# Mutating a minibinder against the methyltransferase RsmD

This site on the 16S rRNA (guanine(966)-N(2))-methyltransferase RsmD poses a mixed chemical problem. A strand offers backbone hydrogen bonds, while the surface around it intersperses hydrophobic and charged side chains. A binder has to make up for the water it displaces from all of them.

Target sequence: MTQLLRVHGGELGGRRLSTPKGIRPSQGVVKEAIFNVLAAEVEGARVLDLFAGSGALGIEALSRGAAQATFVESEPRVVAVLKRNLAGLGLDGRARVVIADAARWSELHPTEVGKADLVLLDPPYGDAGLLAEVLAALDRSAAGTVVLEWSGKGPLPDLERLEVHRDRGYGATRLTILSPR

Starting binder sequence: MTNEEFDALRNKIFDLAIELAAKLHKEVAKTGSADLFVTIESEELDPKDPSKRIVTVTIELVRR

Computed backbone of the complex, before any changes:
Amino acid sequence: MTQLLRVHGGELGGRRLSTPKGIRPSQGVVKEAIFNVLAAEVEGARVLDLFAGSGALGIEALSRGAAQATFVESEPRVVAVLKRNLAGLGLDGRARVVIADAARWSELHPTEVGKADLVLLDPPYGDAGLLAEVLAALDRSAAGTVVLEWSGKGPLPDLERLEVHRDRGYGATRLTILSPR
Amino acid sequence: MTNEEFDALRNKIFDLAIELAAKLHKEVAKTGSADLFVTIESEELDPKDPSKRIVTVTIELVRR
Repeated sequence: MTQLLRVHGGELGGRRLSTPKGIRPSQGVVKEAIFNVLAAEVEGARVLDLFAGSGALGIEALSRGAAQATFVESEPRVVAVLKRNLAGLGLDGRARVVIADAARWSELHPTEVGKADLVLLDPPYGDAGLLAEVLAALDRSAAGTVVLEWSGKGPLPDLERLEVHRDRGYGATRLTILSPR
Repeated sequence: MTNEEFDALRNKIFDLAIELAAKLHKEVAKTGSADLFVTIESEELDPKDPSKRIVTVTIELVRR
């Protein structure tokens, strides 16, 4: 079952996105909150969208002026939907698509992680271990600003470089923004 | 080749690369001994010349 989802703002605002069945769509209010806070950081940014899903977060960043985005998604069926969204919006030239596990990719590509000005995380709810592994890799590899859209349930690991800058609830979703110390 | 025909070919290549990635991930998962990363990237070297569009598929196999 594909749910209706749209690009919220930027040059592609109002355009439609397909979402794969079984993937929670991001709330428009959460996307607006993210990109209102990060407006200056998005322009010209190198974006890394871990747990890309339909690509909603990374596509929103591109629509709002990011220079390019790398989308990491482990499920080939989901990648097919992501690719259709990117192609339909004319974004292929500003996107890299990686079919891989996000934690393993992040661990084994520290240079790519370190180049990211903005990292977007929308991990599957209920997998605290996966989230902790990804956050630890981002911390070790000197990523820029990290935006986490999650349930807010479960532990965050101790981090040496990244610290919570904002933390706010939006219904069942929590938005946590981590910035380098 | 028109721009529409080239885009259709590019989409077919992306679909095949996704299918290949699925098969490769399945084979690698059986081993439990390696990580596989498949990257698909499209680049327009010259927006006015469709023959300058590049599709790159990169496969990395890394031993655990």

All structures and outcomes here are computed rather than measured, so read every binding effect as a prediction.

The 64-residue binder pairs its first strand with target Val97 and Ile99 and lays its first helix against target Pro76, Val79, Ala80 and Lys83. Below, residues numbered 74 or higher belong to the target and the rest to the binder. Each candidate is made from the running best, initially the starting design, and compared with it.

## Valine in place of Ile18, glycine in place of Ala21, lysine in place of Phe37

With these mutations, the binder is predicted to bind far less avidly. Originally, helix residues Ile18 and Ala21 meet target Ile99, while strand residue Phe37 nestles against Ala100, Arg104, Trp105, Leu108 and His109. The candidate cannot be placed reliably. Lost hydrophobic surface and a floppier helix are plausible causes, but the mutations cannot be separated.

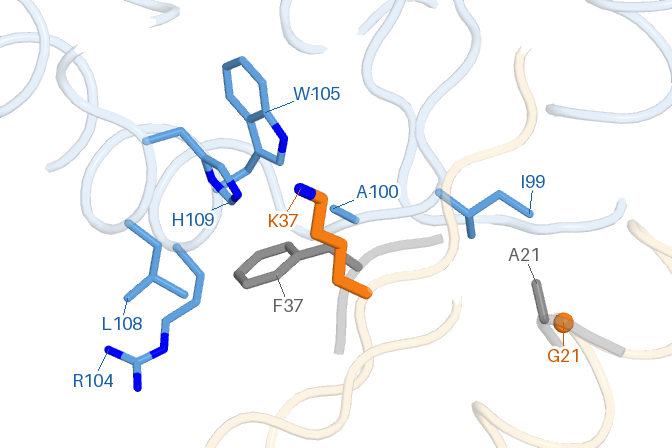
Lysine in place of Phe37 and glycine in place of Ala21 (old side chains gray, new orange), with target residues including Ile99, Trp105 and Leu108 in blue. Here and below, any dashes link polar atoms that lie close in one sampled model; only those that persist from model to model count as bonds in the text.

## Valine in place of Ser42

Modelling estimates that this mutation leaves binding about the same. Either small side chain rests against target Asp92 from the first strand, and serine stays.

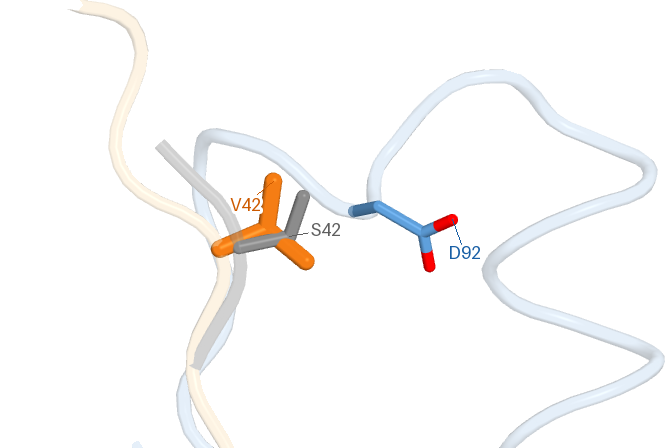
Valine in place of Ser42, beside target Asp92.

## Tyrosine in place of Glu60

Predicted engagement with tyrosine here is reduced relative to the running best. Both residues hydrogen-bond to target His109 from the second strand. Elsewhere, binder Val38 gains contact with Ile99 and Thr39 loses Val98. A carboxylate may suit the histidine better, though the contacts do not settle this.

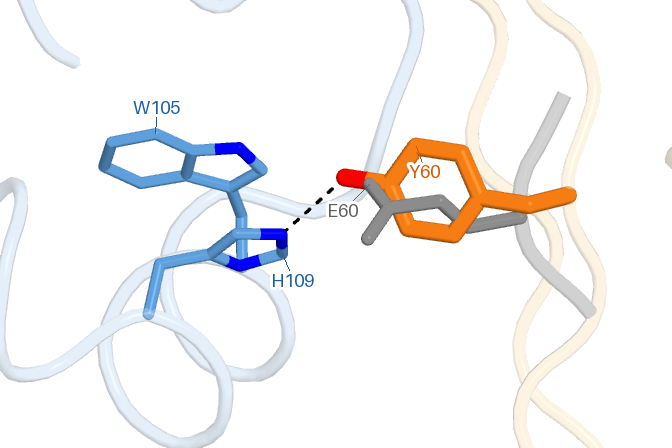
Tyrosine in place of Glu60, with target Trp105 and His109.

## Proline in place of Asp35, arginine in place of Ile40, isoleucine in place of Glu41

For this trio, the predicted outcome is a large loss of affinity. In the starting strand, Asp35 forms a salt bridge with target Arg104, Ile40 pairs with the Val97 backbone, and Glu41 lies against Arg96. No dependable bound arrangement emerges afterward. Removing two acids and adding a base may be costly near these arginines, and proline could distort the strand.

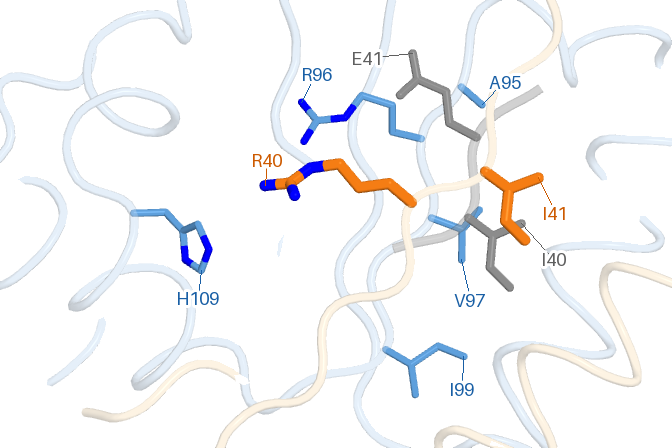
Arginine in place of Ile40 and isoleucine in place of Glu41, overlaid on the earlier design's pose near target Arg96 and Val97.

## Threonine in place of Ile18, glycine in place of Ala21, lysine in place of Glu41

With these three, the binder is expected to bind much less avidly. Ile18 touches target Pro76, Val79, Ala80 and Ile99, whereas threonine keeps only Val79. Gly21 hardly reaches Ile99, and Lys41 brings positive charge beside Arg96. Thinner packing and repulsion probably share the blame.

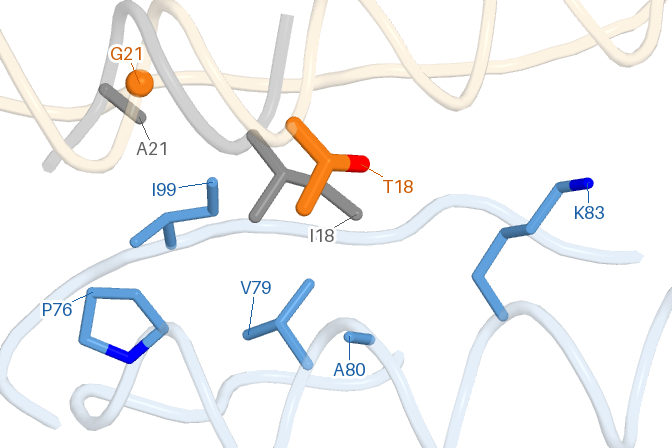
Threonine in place of Ile18 and glycine in place of Ala21, with target Pro76, Val79 and Ile99.

## Histidine in place of Ile18

The model estimates that histidine here diminishes binding. It adds a hydrogen bond to the target's Pro76 backbone and still touches Pro76, Val79 and Ala80, but gives up Ile99. The new bond apparently does not pay for burying a polar ring.

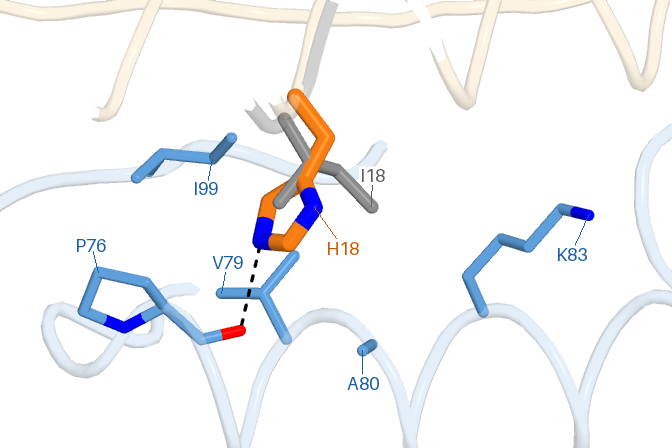
Histidine in place of Ile18, among target Pro76, Val79, Ala80 and Ile99.

## Glutamine in place of Ala22, arginine in place of Asp35, glutamate in place of Val38

The computed effect of this combination is sharply reduced engagement. Beforehand, Ala22 sits against target Pro76, Asp35 pairs with Arg104, and Val38 bonds to Ile99 backbone to backbone. The candidate's placement is too uncertain to read contacts from. Crowding at 22, repulsion at 35 and a charge beside hydrophobic Ile99 could all contribute.

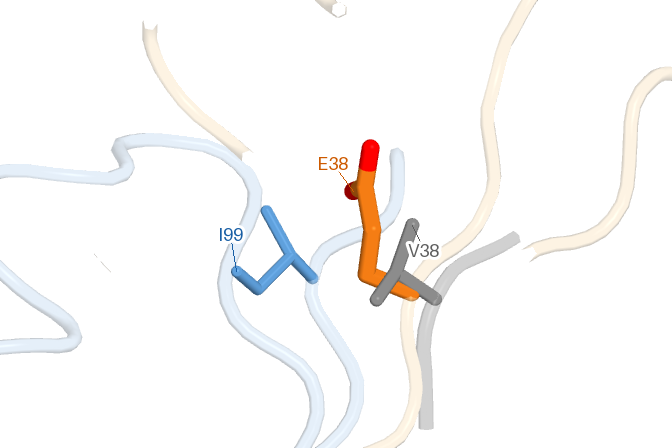
Glutamate in place of Val38, with target Ile99.

## Methionine in place of Val38, serine in place of Thr39, valine in place of Ile40

The prediction for these strand mutations is essentially unchanged affinity. Both backbone bonds, to target Ile99 and Val97, survive. Met38 adds packing against Ile99, and Ser39 touches Arg96 as well as Val98. Backbone pairing seems to tolerate these conservative swaps, but none is carried forward.

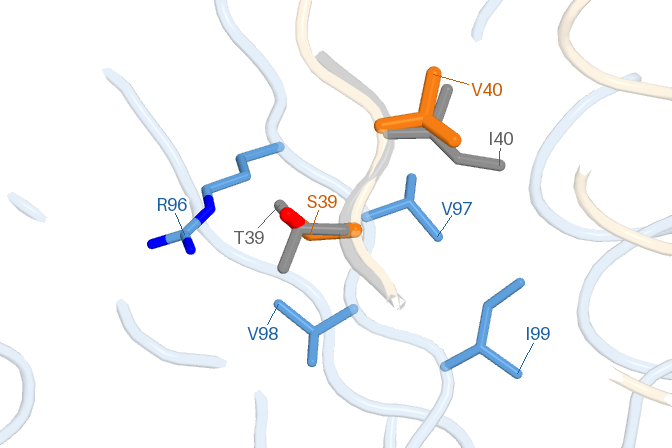
Serine in place of Thr39 and valine in place of Ile40, along target Arg96 through Ile99.

## Glutamine in place of Ile18

With glutamine here, the modelled binder holds the target less avidly. It hydrogen-bonds to the target's Pro76 backbone and keeps Val79 and Ile99, but loses packing with Pro76 and Ala80. As with histidine, the patch appears to prefer a hydrocarbon side chain.

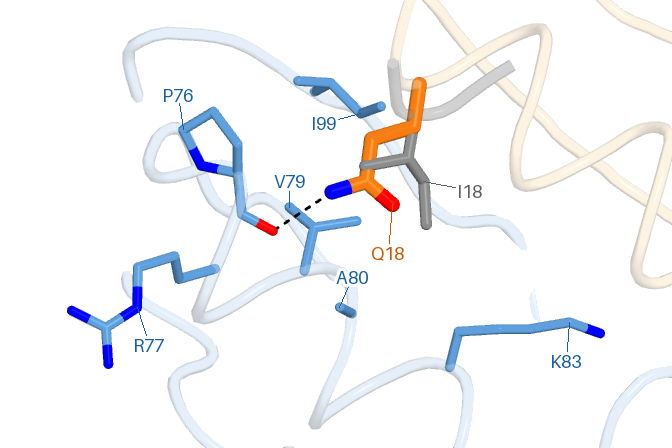
Glutamine in place of Ile18, with target Pro76, Val79, Ala80 and Ile99.

## Tyrosine in place of Asp35, arginine in place of Glu41, threonine in place of Glu60

Modelling estimates that this set greatly diminishes binding. Tyr35 still lies against target Arg104 and Leu108 but cannot form the salt bridge, Arg41 faces the like-charged Arg96, and Thr60 loses the His109 hydrogen bond. Stripping three acids from a surface facing basic residues is the likely problem.

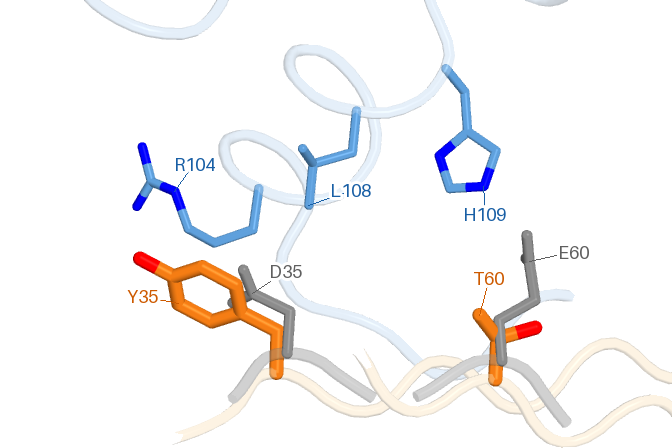
Tyrosine in place of Asp35 and threonine in place of Glu60, with target Arg104, Leu108 and His109.

## Lysine in place of Arg10

Predicted engagement improves with lysine, making this candidate the running best. Arginine at this helix position only grazes target Asp92, whereas lysine forms a salt bridge with it. Since both are positive, geometry presumably makes the difference. Binder Val38 and Ile40 also gain packing against Ile99 and Val97, respectively.

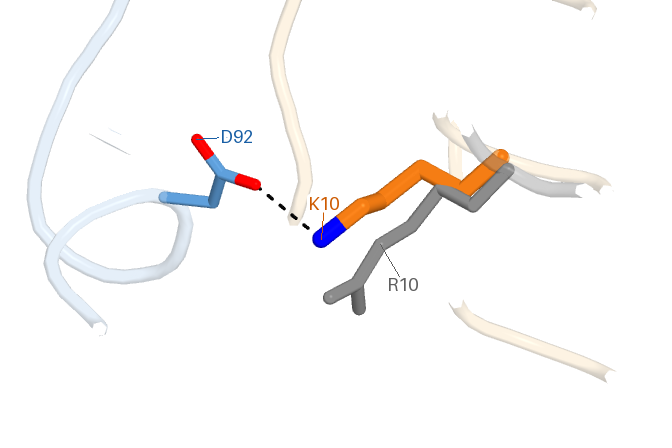
Lysine in place of Arg10, beside target Asp92.

## Tryptophan in place of Ile40

For tryptophan, the predicted outcome is about the same affinity. The backbone bond to target Val97 persists, while the side chain trades Val97 for Asp92 and binder Phe14 picks up Val97. These shifts may cancel out, and the mutation is not kept.

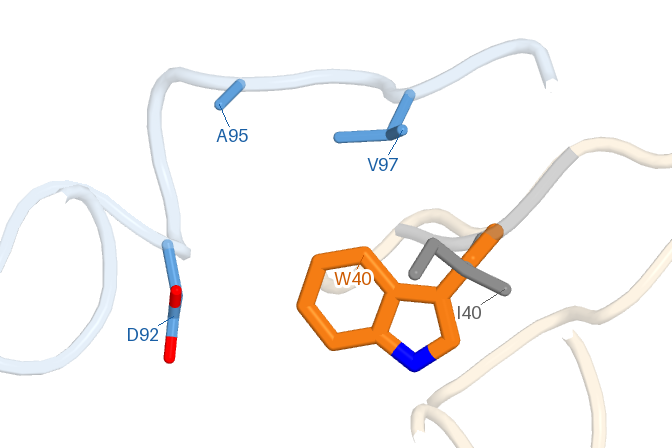
Tryptophan in place of Ile40, with target Asp92, Ala95 and Val97.

## Glutamate in place of Asn11

With this helix mutation, the binder is expected to bind much as before. Asparagine merely brushes target Lys83, Ala87 and Asp92. Glutamate forms a salt bridge with Lys83 but also approaches negative Asp92, so repulsion plausibly offsets attraction. Asn11 stays.

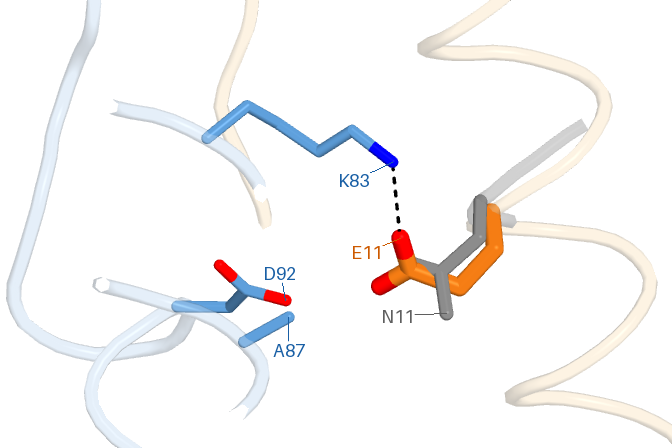
Glutamate in place of Asn11, with target Lys83, Ala87 and Asp92.

## Leucine in place of Ile40

The model estimates that leucine boosts binding, and it joins Lys10 in the running best. Both isomers touch target Val97 and bond to its backbone. Meanwhile, binder Ile18 loses a contact with Lys83, and His25 loses its hydrogen bond to Ile99. The contacts do not explain the gain, though leucine's branching may fit better.

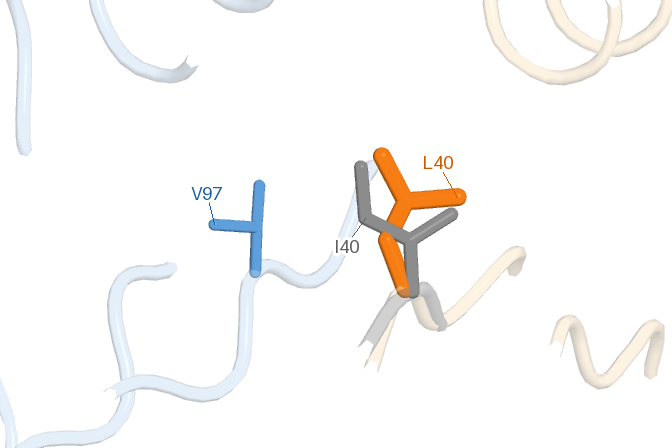
Leucine in place of Ile40, beside target Val97.

## Valine in place of Ser42, alongside Lys10 and Leu40

Computed engagement with valine is comparable to the running best. Position 42 touches target Asp92 either way, and a new contact between binder Glu44 and target Gly93 brings no evident benefit. Serine is retained.

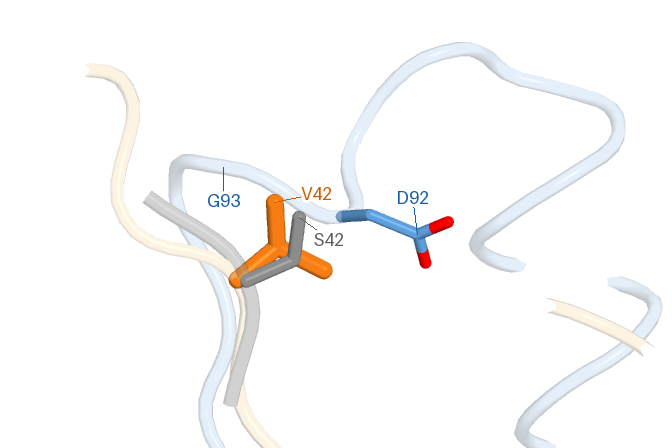
Valine in place of Ser42, with target Asp92 and Gly93.

## Histidine in place of Lys10

The prediction for histidine is a loss of affinity. The salt bridge to target Asp92 dwindles to a glancing contact, probably because histidine is shorter and mostly neutral. Binder Val38, Leu40 and Ser42 also lose packing, although His25 regains its bond to Ile99. Lys10 stays.

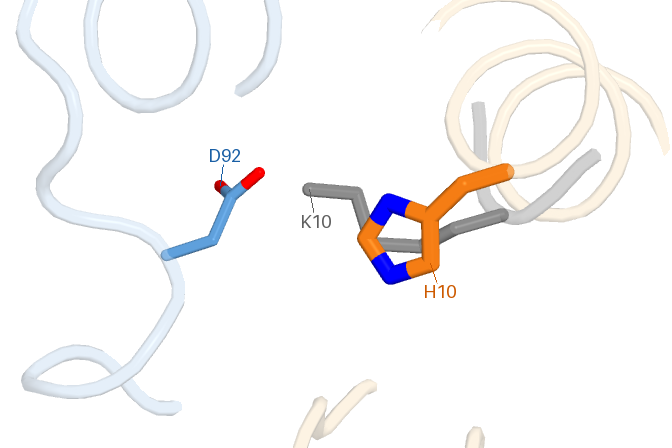
Histidine in place of Lys10, beside target Asp92.

## Lysine in place of Glu19, glutamine in place of His25, valine in place of Ser42

With these mutations, the binder is predicted to bind more avidly, and all three are kept. His25 has no stable target partner in the preceding design, whereas Gln25 hydrogen-bonds to the Ser74 backbone and leans on Pro76. Position 19, also on the helix, makes no lasting target contact either way. Val42 still touches Asp92, and binder Glu44 again reaches Gly93.

Valine alone changes little, so Gln25 is a tempting explanation. It is never tested separately, however, and the charge reversal at 19 could also matter.

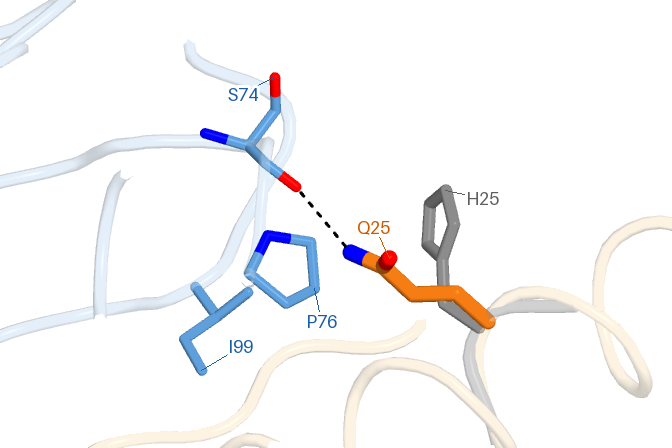
Glutamine in place of His25, with target Ser74, Pro76 and Ile99.

## The design with Lys10, Lys19, Gln25, Leu40 and Val42

This combination is the overall best. Its predicted binding is far better than the starting design's, and its interface is modelled with confidence.

Its sequence: MTNEEFDALKNKIFDLAIKLAAKLQKEVAKTGSADLFVTLEVEELDPKDPSKRIVTVTIELVRR

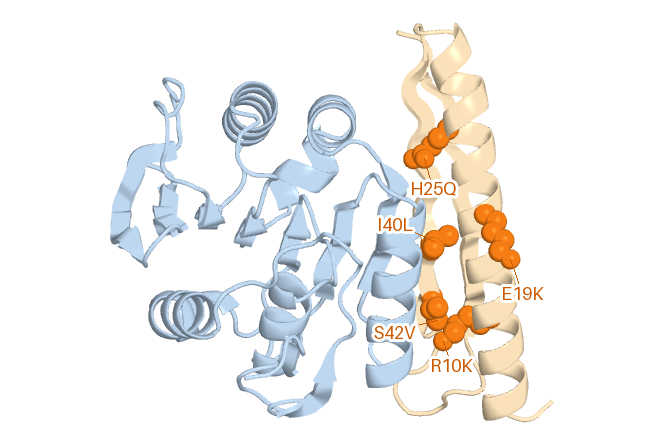
The whole complex, with the target pale blue, the binder pale orange and side chains that differ from the start as orange spheres.

The predictions favor a binder strand paired with target Ile99 and Val97 through positions 38 and 40, with leucine the best residue tried at 40. On the helix, they favor hydrophobic isoleucine at 18 and lysine at 10 to reach target Asp92. Glutamate is preferred over tyrosine at 60, while 42 accepts serine or valine.

Combined mutations give less direct support for aromatic Phe37, small Ala21 and Ala22, hydrogen-bonding Gln25, and acids at 35 and 41 facing target Arg104 and Arg96. The models argue against polar residues at 18 and histidine at 10. More tentatively, they disfavor glycine at 21, charges at 37, 38 or 40, and new positive side chains beside the target's arginines.